A proline sits between two glycines where a helix ends and a loop begins, a small nonpolar knob beside a patch of hydrophobic side chains. It belongs to the target, a bacterial DUF4276 family protein.

Target sequence: MIRVGLVAEGPSDWLALEELIRTVAPDADFLHLRPDMDNLTSRSPYGWKGVRAWCREMGPLLETFLSGIPGLPLDFLVIHVDCSMAHNLGISYPCPPADTTSNALREAVTRDWLGRDSLPGFVVLATPSVSTDAWIVAALDDPPYQGSVPLECDLNVERELHRRRLLPLKGGEVKKPASRYQPIAKQMAQNIDKVCAACPEASRVRTEIVAAVSMRG

The starting design is a helical minibinder of 92 residues: MRRRRREMREVMEEYQELQRDVRKAIRNGEDPEEVIKQIKKLLKKAKKFLKESKKEGGMSEEIKFLKLMIFLLKIVLVYLLKRRRRRKRRRR

Here is the predicted structure of the unmutated complex.
């Protein structure tokens, strides 16, 4: 059994990531390291600031952390942050190409947040250009969505999920409750080749998941 | 005087036993209730010891270790609480 730790901006992101990982390791087990319900007395920043806080605290301890969880050792970590926040770090490149901002953000996370010269092989950074919603939209096939190329540069993917009645709108904002997001994340995984063809970051992340699973031995 | 060393030794022994108990409960699909109680008790002890260590100007490395232990215990606790919720829903 492969056990994966997930550090993500929000619950919909870990749902998408879990299904992506299951395309490589179908029986994978997950620990939600961030976000999780603020259980006990923990208070953590929301969104990308929460991911940054986690990275700054745990960066020096990553190797010890993997083996140190009592009874639940991890095989690898996936850390997620959307490129939509990259401008807060002074990183802003045109999309397309989809990978320019993503590459720069991964360098910043590695060096500035994790405090490392290079990313350990047991860490996978997932930095989609806009959001993981592009991965969901890429999997739609009745009819396929005709969007930006690559689809990870499309600014309307969230609105498209609402237009198709897959996600609700509340107060002018598209909401992503787990009861709605889990099924469409599973559908995404069923069409994973189509997703990877349209979404360079999804393809890159999946390739790194394959490598991380293989390192488990 | 020697109370502090004894308390640290006890915390470490409980932590090692907990690793085995968590692994066993997960492997056998057992009700995690007793392990959850063990984690809550150990977490309370570790937090109290950390607070006392900070007040007395305790060793930096001991404080770092206790902070890490508390963090790891919280992760396991959350995992098991979710597992317990799933078991209760299946019974109903």
């Amino acid at each position: 059994m492969i056990r994966v730790g997930l550090v993500a901006e929000g619950p919909s992101d870990w749902l998408a990531l879990e299904e992506l990982i299951r395309t490589v390791a179908p029986d994978a087990d997950f620990l939600h390291l961030r976000p999780d319900m603020d259980n006990l007395t923990s208070r953590s920043p929301y969104g990308w600031k929460g991911v940054r806080a986690w990275c700054r605290e745990m960066g020096p301890l990553l190797e010890t952390f993997l083996s140190g969880i009592p009874g639940l050792p991890l095989d690898f970590l996936v850390i997620h942050v959307d490129c939509s926040m990259a401008h807060n770090l002074g990183i802003s490149y045109p999309c397309p190409p989809a990978d320019t901002t993503s590459n720069a953000l991964r360098e910043a996370v590695t060096r500035d947040w994790l405090g490392r010269d290079s990313l350990p092989g047991f860490v996978v950074l997932a930095t989609p250009s806009v959001s993981t919603d592009a991965w969901i939209v890429a999997a739609l096939d009745d009819p396929p969505y005709q969007g930006s190329v690559p689809l990870e540069c499309d600014l309307n993917v969230e609105r498209e999920l609402h237009r198709r009645r897959l996600l609700p709108l509340k107060g002018g904002e598209v909401k992503k409750p787990a009861s709605r997001y889990q099924p469409i994340a599973k559908q995404m995984a069923q069409n994973i080749d189509k997703v990877c063809a349209a979404c360079p970051e999804a393809s890159r992340v999946r390739t790194e998941i394959v490598a991380a699973v293989s390192m488990r031995g | 005087m020697r109370r502090r060393r004894r308390e640290m030794r006890e915390v470490m022994e409980e932590y090692q036993e907990l690793q085995r108990d968590v692994r066993k409960a997960i492997r056998n699909g057992e009700d995690p209730e007793e392990v959850i109680k063990q984690i809550k008790k150990l977490l309370k002890k570790a937090k109290k010891f950390l607070k006392e260590s900070k007040k007395e100007g305790g060793m930096s490395e001991e404080i770092k270790f206790l902070k890490l232990m508390i963090f790891l215990l919280k992760i396991v606790l959350v995992y098991l609480l979710k597992r317990r919720r799933r078991r209760k829903r299946r019974r109903r």

Nothing here has been tested at the bench: structures and outcomes alike are computed. The binder's first helix lies over that proline, target P70, while its third spans the hydrophobic patch and a neighboring strand.

Q: What follows from L68D, L72Y and I75A in the third helix? Binder L68 grazes target M58 and L61, binder L72 rests on F65, G68 and I69, and I75 meets L31, L33, F65 and I69.

A: Predicted affinity is far lower, and the model cannot place the binder reliably. Adding a charge and a hydroxyl while removing bulk probably suits this greasy surface poorly.

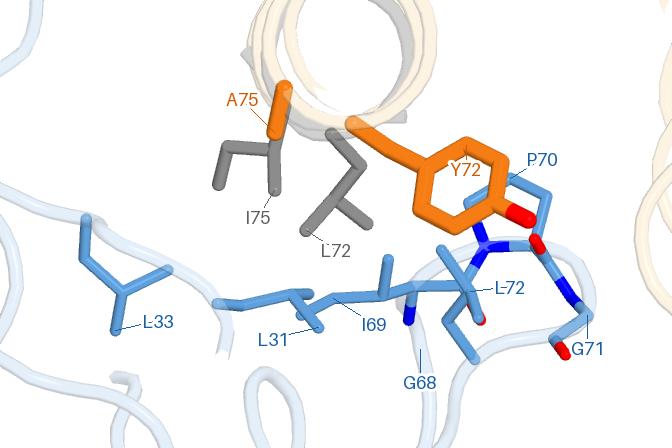
I75A and L72Y laid onto the earlier pose near target L31, L33 and I69, with old side chains gray, new ones orange and target residues blue. The close-ups each come from a single predicted structure, whose polar contacts are dashed; a bond that most other predictions lack is treated as absent in the text.

Q: Binder Y15 hydrogen-bonds to the backbone of target G68 and leans on P70, while binder L72 covers F65, G68 and I69. What about Y15T with L72F?

A: This is a poorer predicted binder, with no dependable pose. Threonine may be too short to replace tyrosine's bond, though neither swap is tested alone.

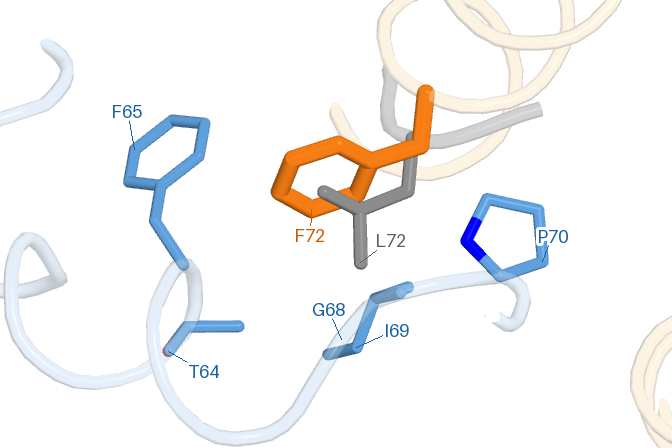
L72F beside target F65, G68 and I69.

Q: In the first helix, Q19 lies against target P70 and R23 brushes G71. How do Q19G and R23E fare?

A: The variant is predicted to bind much more tightly and becomes the best design so far. Both new residues only skim the loop, while binder L72 loses target I69, and I75 loses F65 and I69. Contacts do not explain the gain; perhaps shorter side chains accommodate the loop more easily.

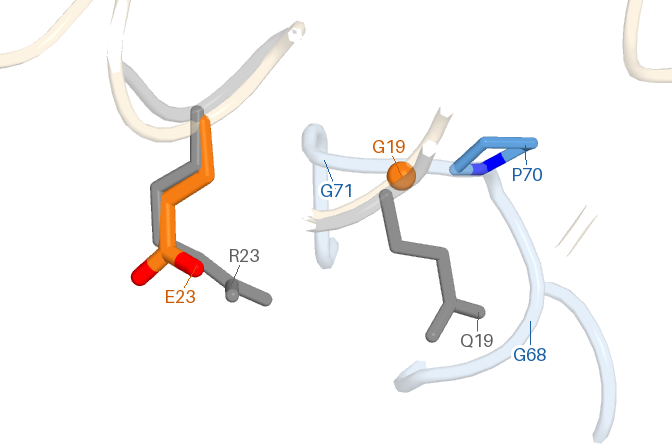
Q19G and R23E near target P70 and G71.

Q: Keeping that pair, what do L68Q and Y79H do? Binder L68 grazes target L61 and T64; Y79 hydrogen-bonds to D29 and lies against D29, L31 and L72.

A: The calculation strongly disfavors them. Q68 meets target L61, and H79 keeps the hydrogen bond but no longer packs against D29. Both replacements are more polar, which may be costly beside the target's leucines.

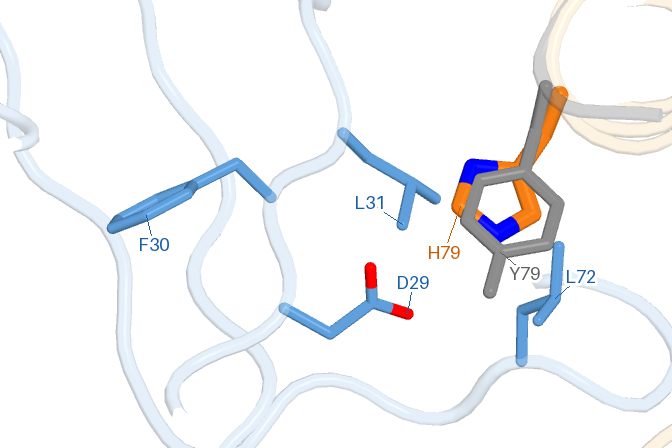
Y79H with target D29, L31 and L72.

Q: Suppose we combine E23R, L68V and V76Y. Binder E23 skims target G71, L68 grazes L61 and T64, and V76 sits on P70 and L72.

A: Predicted affinity is much lower. R23 reaches target L72, V68 meets L61, T64 and F65, and Y76 meets L31, I69 and L72. But the binder shifts, breaking Y79's bond to target D29 and loosening V22 and I26 from the loop. The bulky tyrosine may pry it out of position.

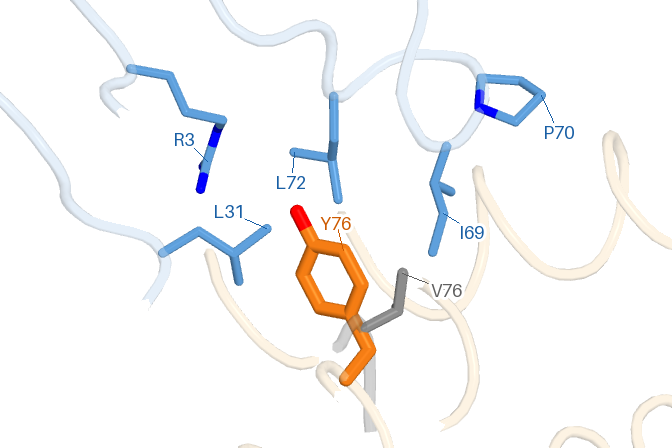
V76Y among target L31, I69, P70 and L72.

Q: Binder E23 is only just in contact with target G71, and K74 now has no steady partner. What of E23H with K74A?

A: The variant is less likely to bind, by the model. H23 still skims target G71 and A74 gains L40, so the contacts leave the decline unexplained.

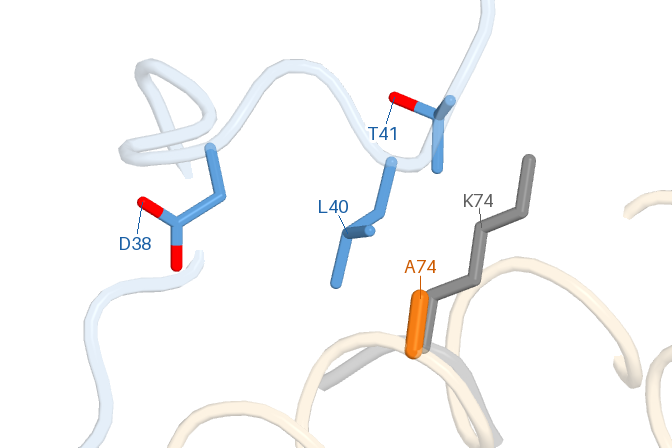
K74A near target D38, L40 and T41.

Q: And K67F with L68A? Binder K67 has no regular contact, and L68 lightly touches target L61 and T64.

A: This is a far poorer predicted binder. F67 lies against target E57, A68 scarcely reaches L61, and binder L72 regains I69. A ring beside a carboxylate may be poor compensation for the lost leucine.

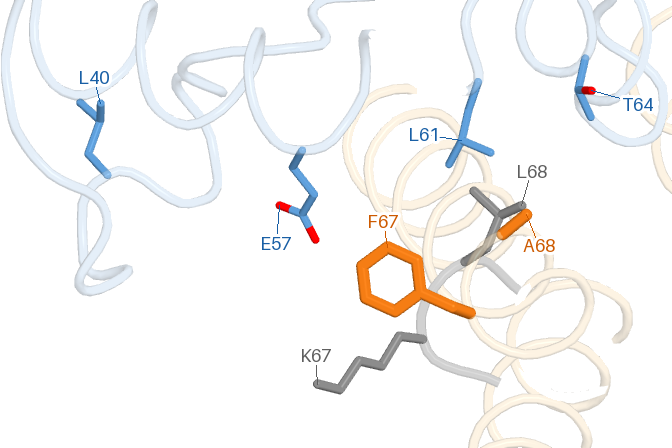
K67F and L68A near target E57, L61 and T64.

Q: Does E34D, in the second helix and without a target partner, alter the result of L68Q and Y79H? Again binder L68 starts by target L61 and T64, and Y79 on D29, L31 and L72.

A: The variant, too, is predicted to bind far more weakly than the best design so far. D34 stays uninvolved and Q68 only grazes the target. H79 bonds to target D29 and the F30 backbone, but binder Y15 loses its bond to G68. The shared pair is the likely cause.

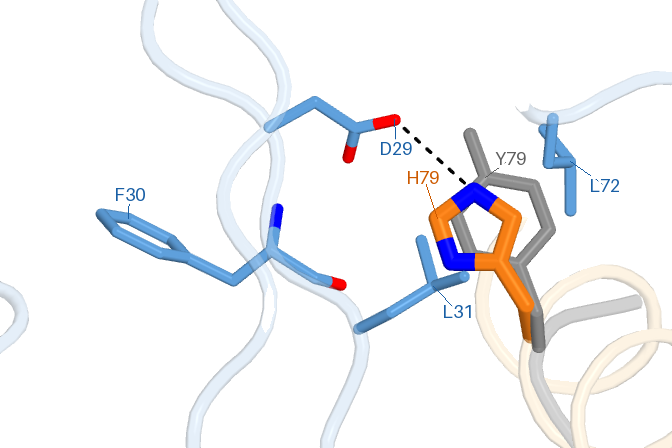
Y79H beside target D29, F30 and L31.

Q: Binder L68 brushes target L61 and T64, and binder L72 rests on F65. What happens with L68F and L72F?

A: Predicted affinity is about unchanged, and the swaps are not kept. F68 reaches target M58 and L61; F72 spreads over T64, F65, G68 and I69. The target's helix seems to have room for rings, without rewarding this pair.

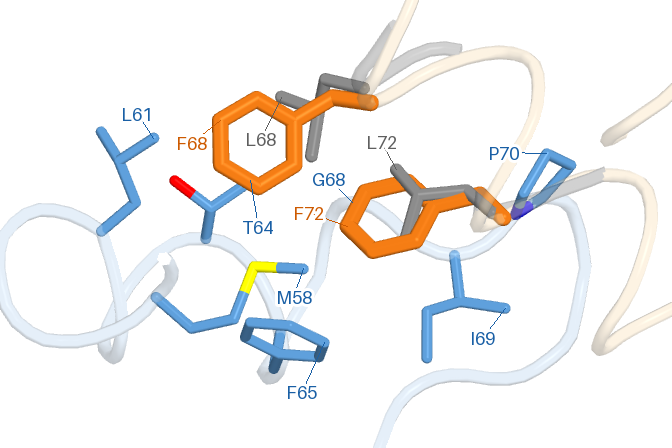
L68F and L72F against target M58, L61, F65 and I69.

Q: What about rings elsewhere, with V22Y, I75W and V76F? Binder V22 touches target G71, I75 touches L31 and L33, and V76 touches P70 and L72.

A: The variant is much less likely to bind, by the model, and its placement is uncertain. So much added bulk probably crowds the loop and strand.

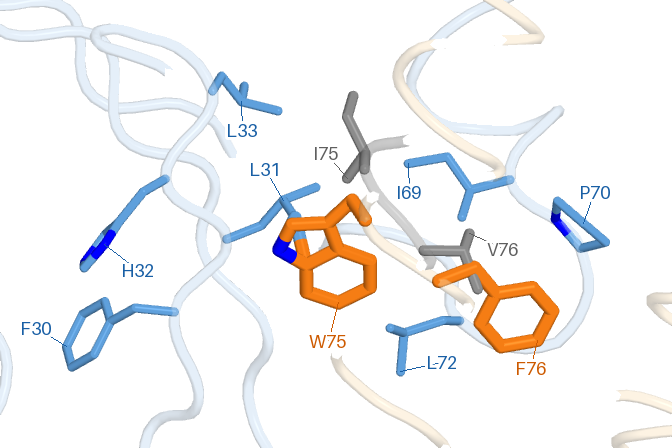
I75W and V76F near target L31, L33, P70 and L72.

Q: How do the milder I75M and V76I compare? Binder I75 sits on target L31 and L33, and V76 on P70 and L72.

A: They are heavily disfavored by the calculation, which settles on no trustworthy pose. Both remain hydrophobic, so shape may be what matters here.

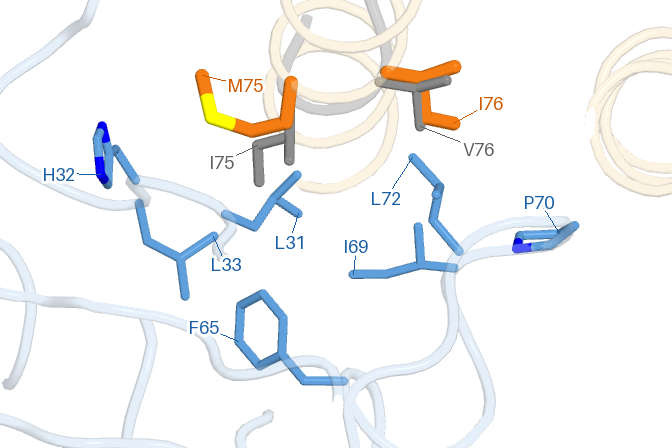
I75M and V76I by target L31, L33 and P70.

Q: Now pair I75M with E23L, leaving V76 alone. Binder I75 contacts target L31 and L33, and E23 skims G71. What results?

A: Predicted affinity is again far lower, with no reliable complex. Methionine's longer reach is a shared suspect, but E23L could also be responsible.

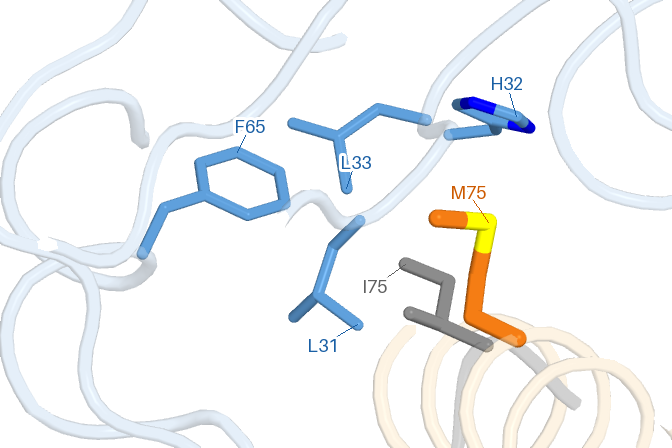
I75M laid onto the earlier pose near target L31, L33 and F65.

Q: What do L68E, I75V and Y79K bring? Binder L68 borders target L61 and T64, I75 meets L31 and L33, and Y79 bonds to D29 while covering L31 and L72.

A: They give a much poorer predicted binder that the model cannot position with confidence. Lysine could in principle pair with target D29, but new charges beside leucines probably cost more.

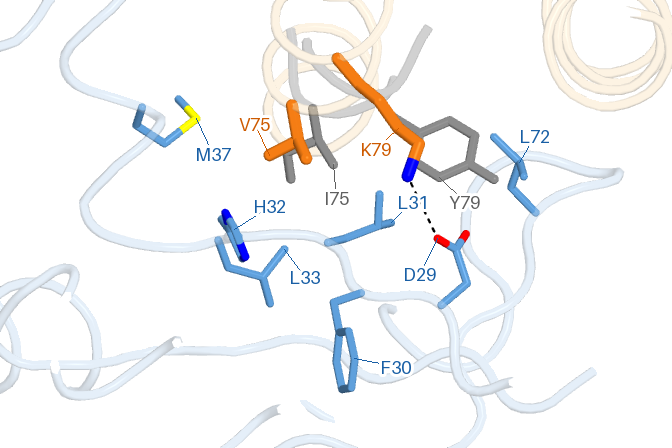
Y79K and I75V near target D29, L31 and L33.

Q: Binder V22 rests on target G71, which E23 also brushes. How does the loop take V22I and E23L?

A: The variant is predicted to bind much more weakly, and no convincing pose emerges. Glycine offers no side chain to pack against, so extra hydrophobic bulk may gain little.

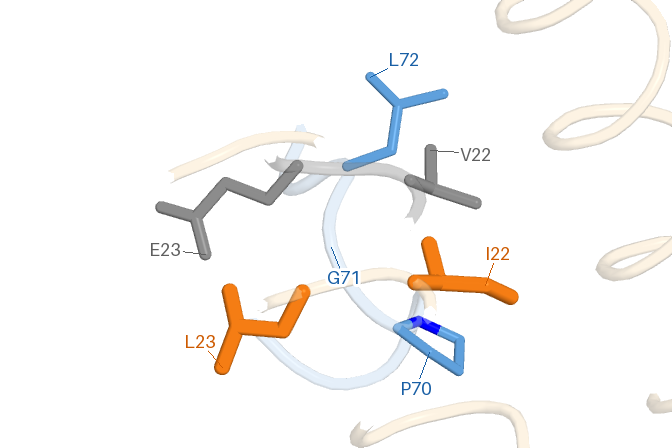
V22I and E23L by target P70, G71 and L72.

Q: Consider K47Q, L72F and I75T. Binder K47, in the second helix, has no steady contact; binder L72 meets target F65, and I75 meets L31 and L33. Which way does it go?

A: Predicted affinity is higher, making this the best design so far. Q47 has no partner either, F72 covers target F65, G68 and I69, and T75 keeps only L31. A larger residue at 72 may complement a smaller one a turn away, though no swap can be credited alone.

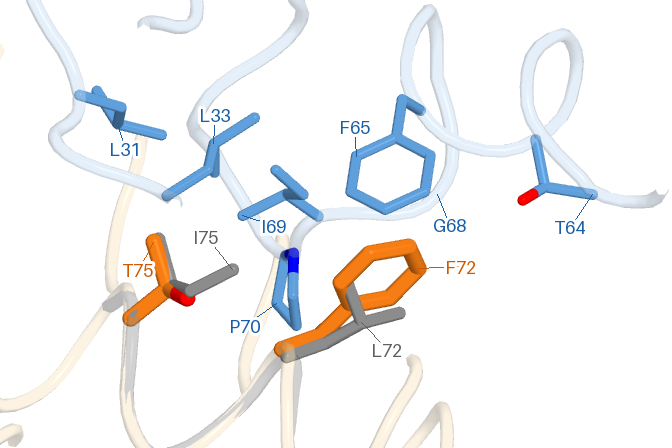
L72F and I75T with target L31, F65, G68 and I69.

Q: With those three carried forward, what do F72L and R85F do? Binder F72 lies over target F65, G68 and I69, and R85 grazes D38.

A: The calculation disfavors them by a wide margin. Binder L72 keeps the same partners, but F85 finds none and binder V78 loses target D38. Removing a positive charge near that aspartate may matter, as may the smaller side chain at 72.

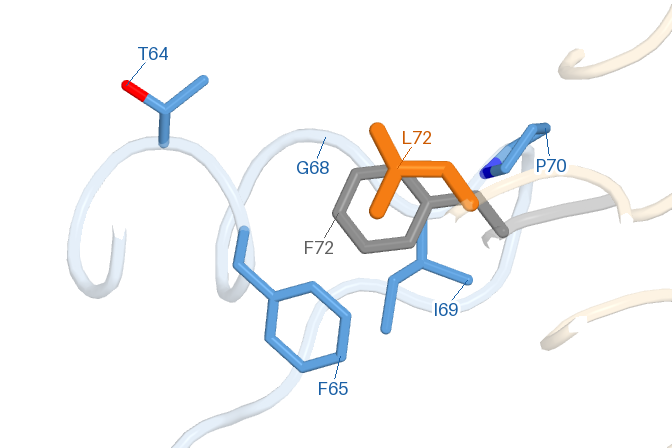
F72L beside target F65, G68 and I69.

Q: Binder L68 sits on target L61, F71 on L33, M58 and F65, and K82 hydrogen-bonds to H32. What comes of L68Q, F71L and K82Q?

A: By the model, this variant is far less likely to bind. Q68 and Q82 make only glancing contact, and L71 loses target L33. The binder shifts, with Y15 leaving target G68 and P70, and V22 leaving P70. Weakening the third helix's hold may unseat the first.

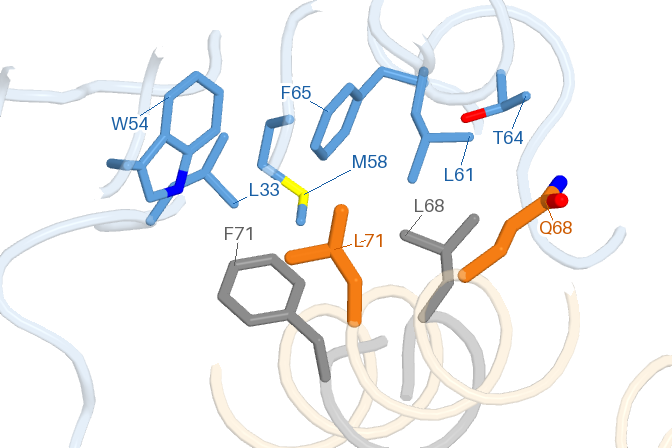
F71L and L68Q near target L33, M58, L61 and F65.

Q: In the first helix, A25 has no regular partner and I26 rests on target L72. What is the effect of A25N and I26V?

A: The variant is a better predicted binder, and both swaps are kept. N25 makes no steady contact and V26 only brushes target R3 and L72, but binder V22 gains target L72 and E23 settles on G71. Trimming position 26 may let the helix approach the loop.

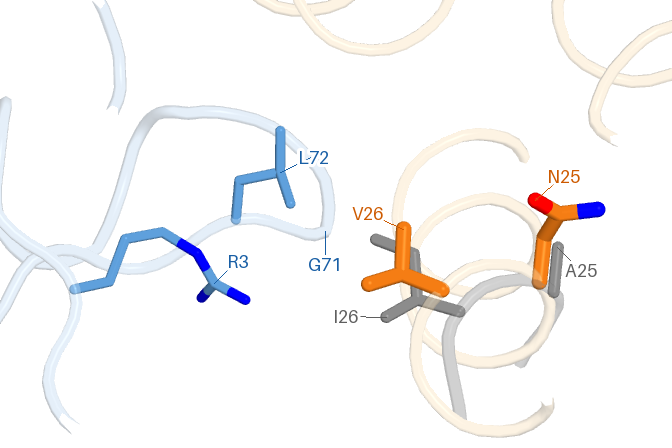
I26V and A25N near target R3, G71 and L72.

That variant is the best overall. It carries Q19G, R23E, A25N, I26V, K47Q, L72F and I75T, and its predicted affinity is far higher than the starting design's, with a confidently modelled interface.

Final sequence: MRRRRREMREVMEEYQELGRDVEKNVRNGEDPEEVIKQIKKLLKKAQKFLKESKKEGGMSEEIKFLKLMIFFLKTVLVYLLKRRRRRKRRRR

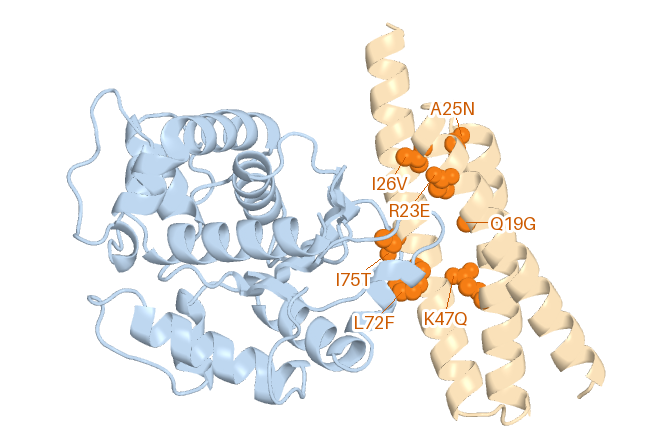
The final complex, with the target pale blue, the binder pale orange and side chains that differ from the start as orange spheres.

What does this target want? Over its helix and the adjoining residues, from M58 to I69, the predictions favor large hydrophobic side chains: binder L68, F71 and F72. At the P70 loop they favor Y15 bonding to the G68 backbone, glycine at 19, glutamate at 23 and compact valines at 22, 26 and 76. Along the strand and beyond, the favored design sets T75 on target L31, bonds Y79 to D29 and K82 to H32, and places V78 and a salt-bridging R85 at D38.

Since the swaps come in groups, each preference is an inference. The predictions argue against small or polar residues at binder position 68, longer side chains at 22, 75 and 76, and replacing the tyrosines at 15 and 79. They also show that added contacts need not mean higher predicted affinity.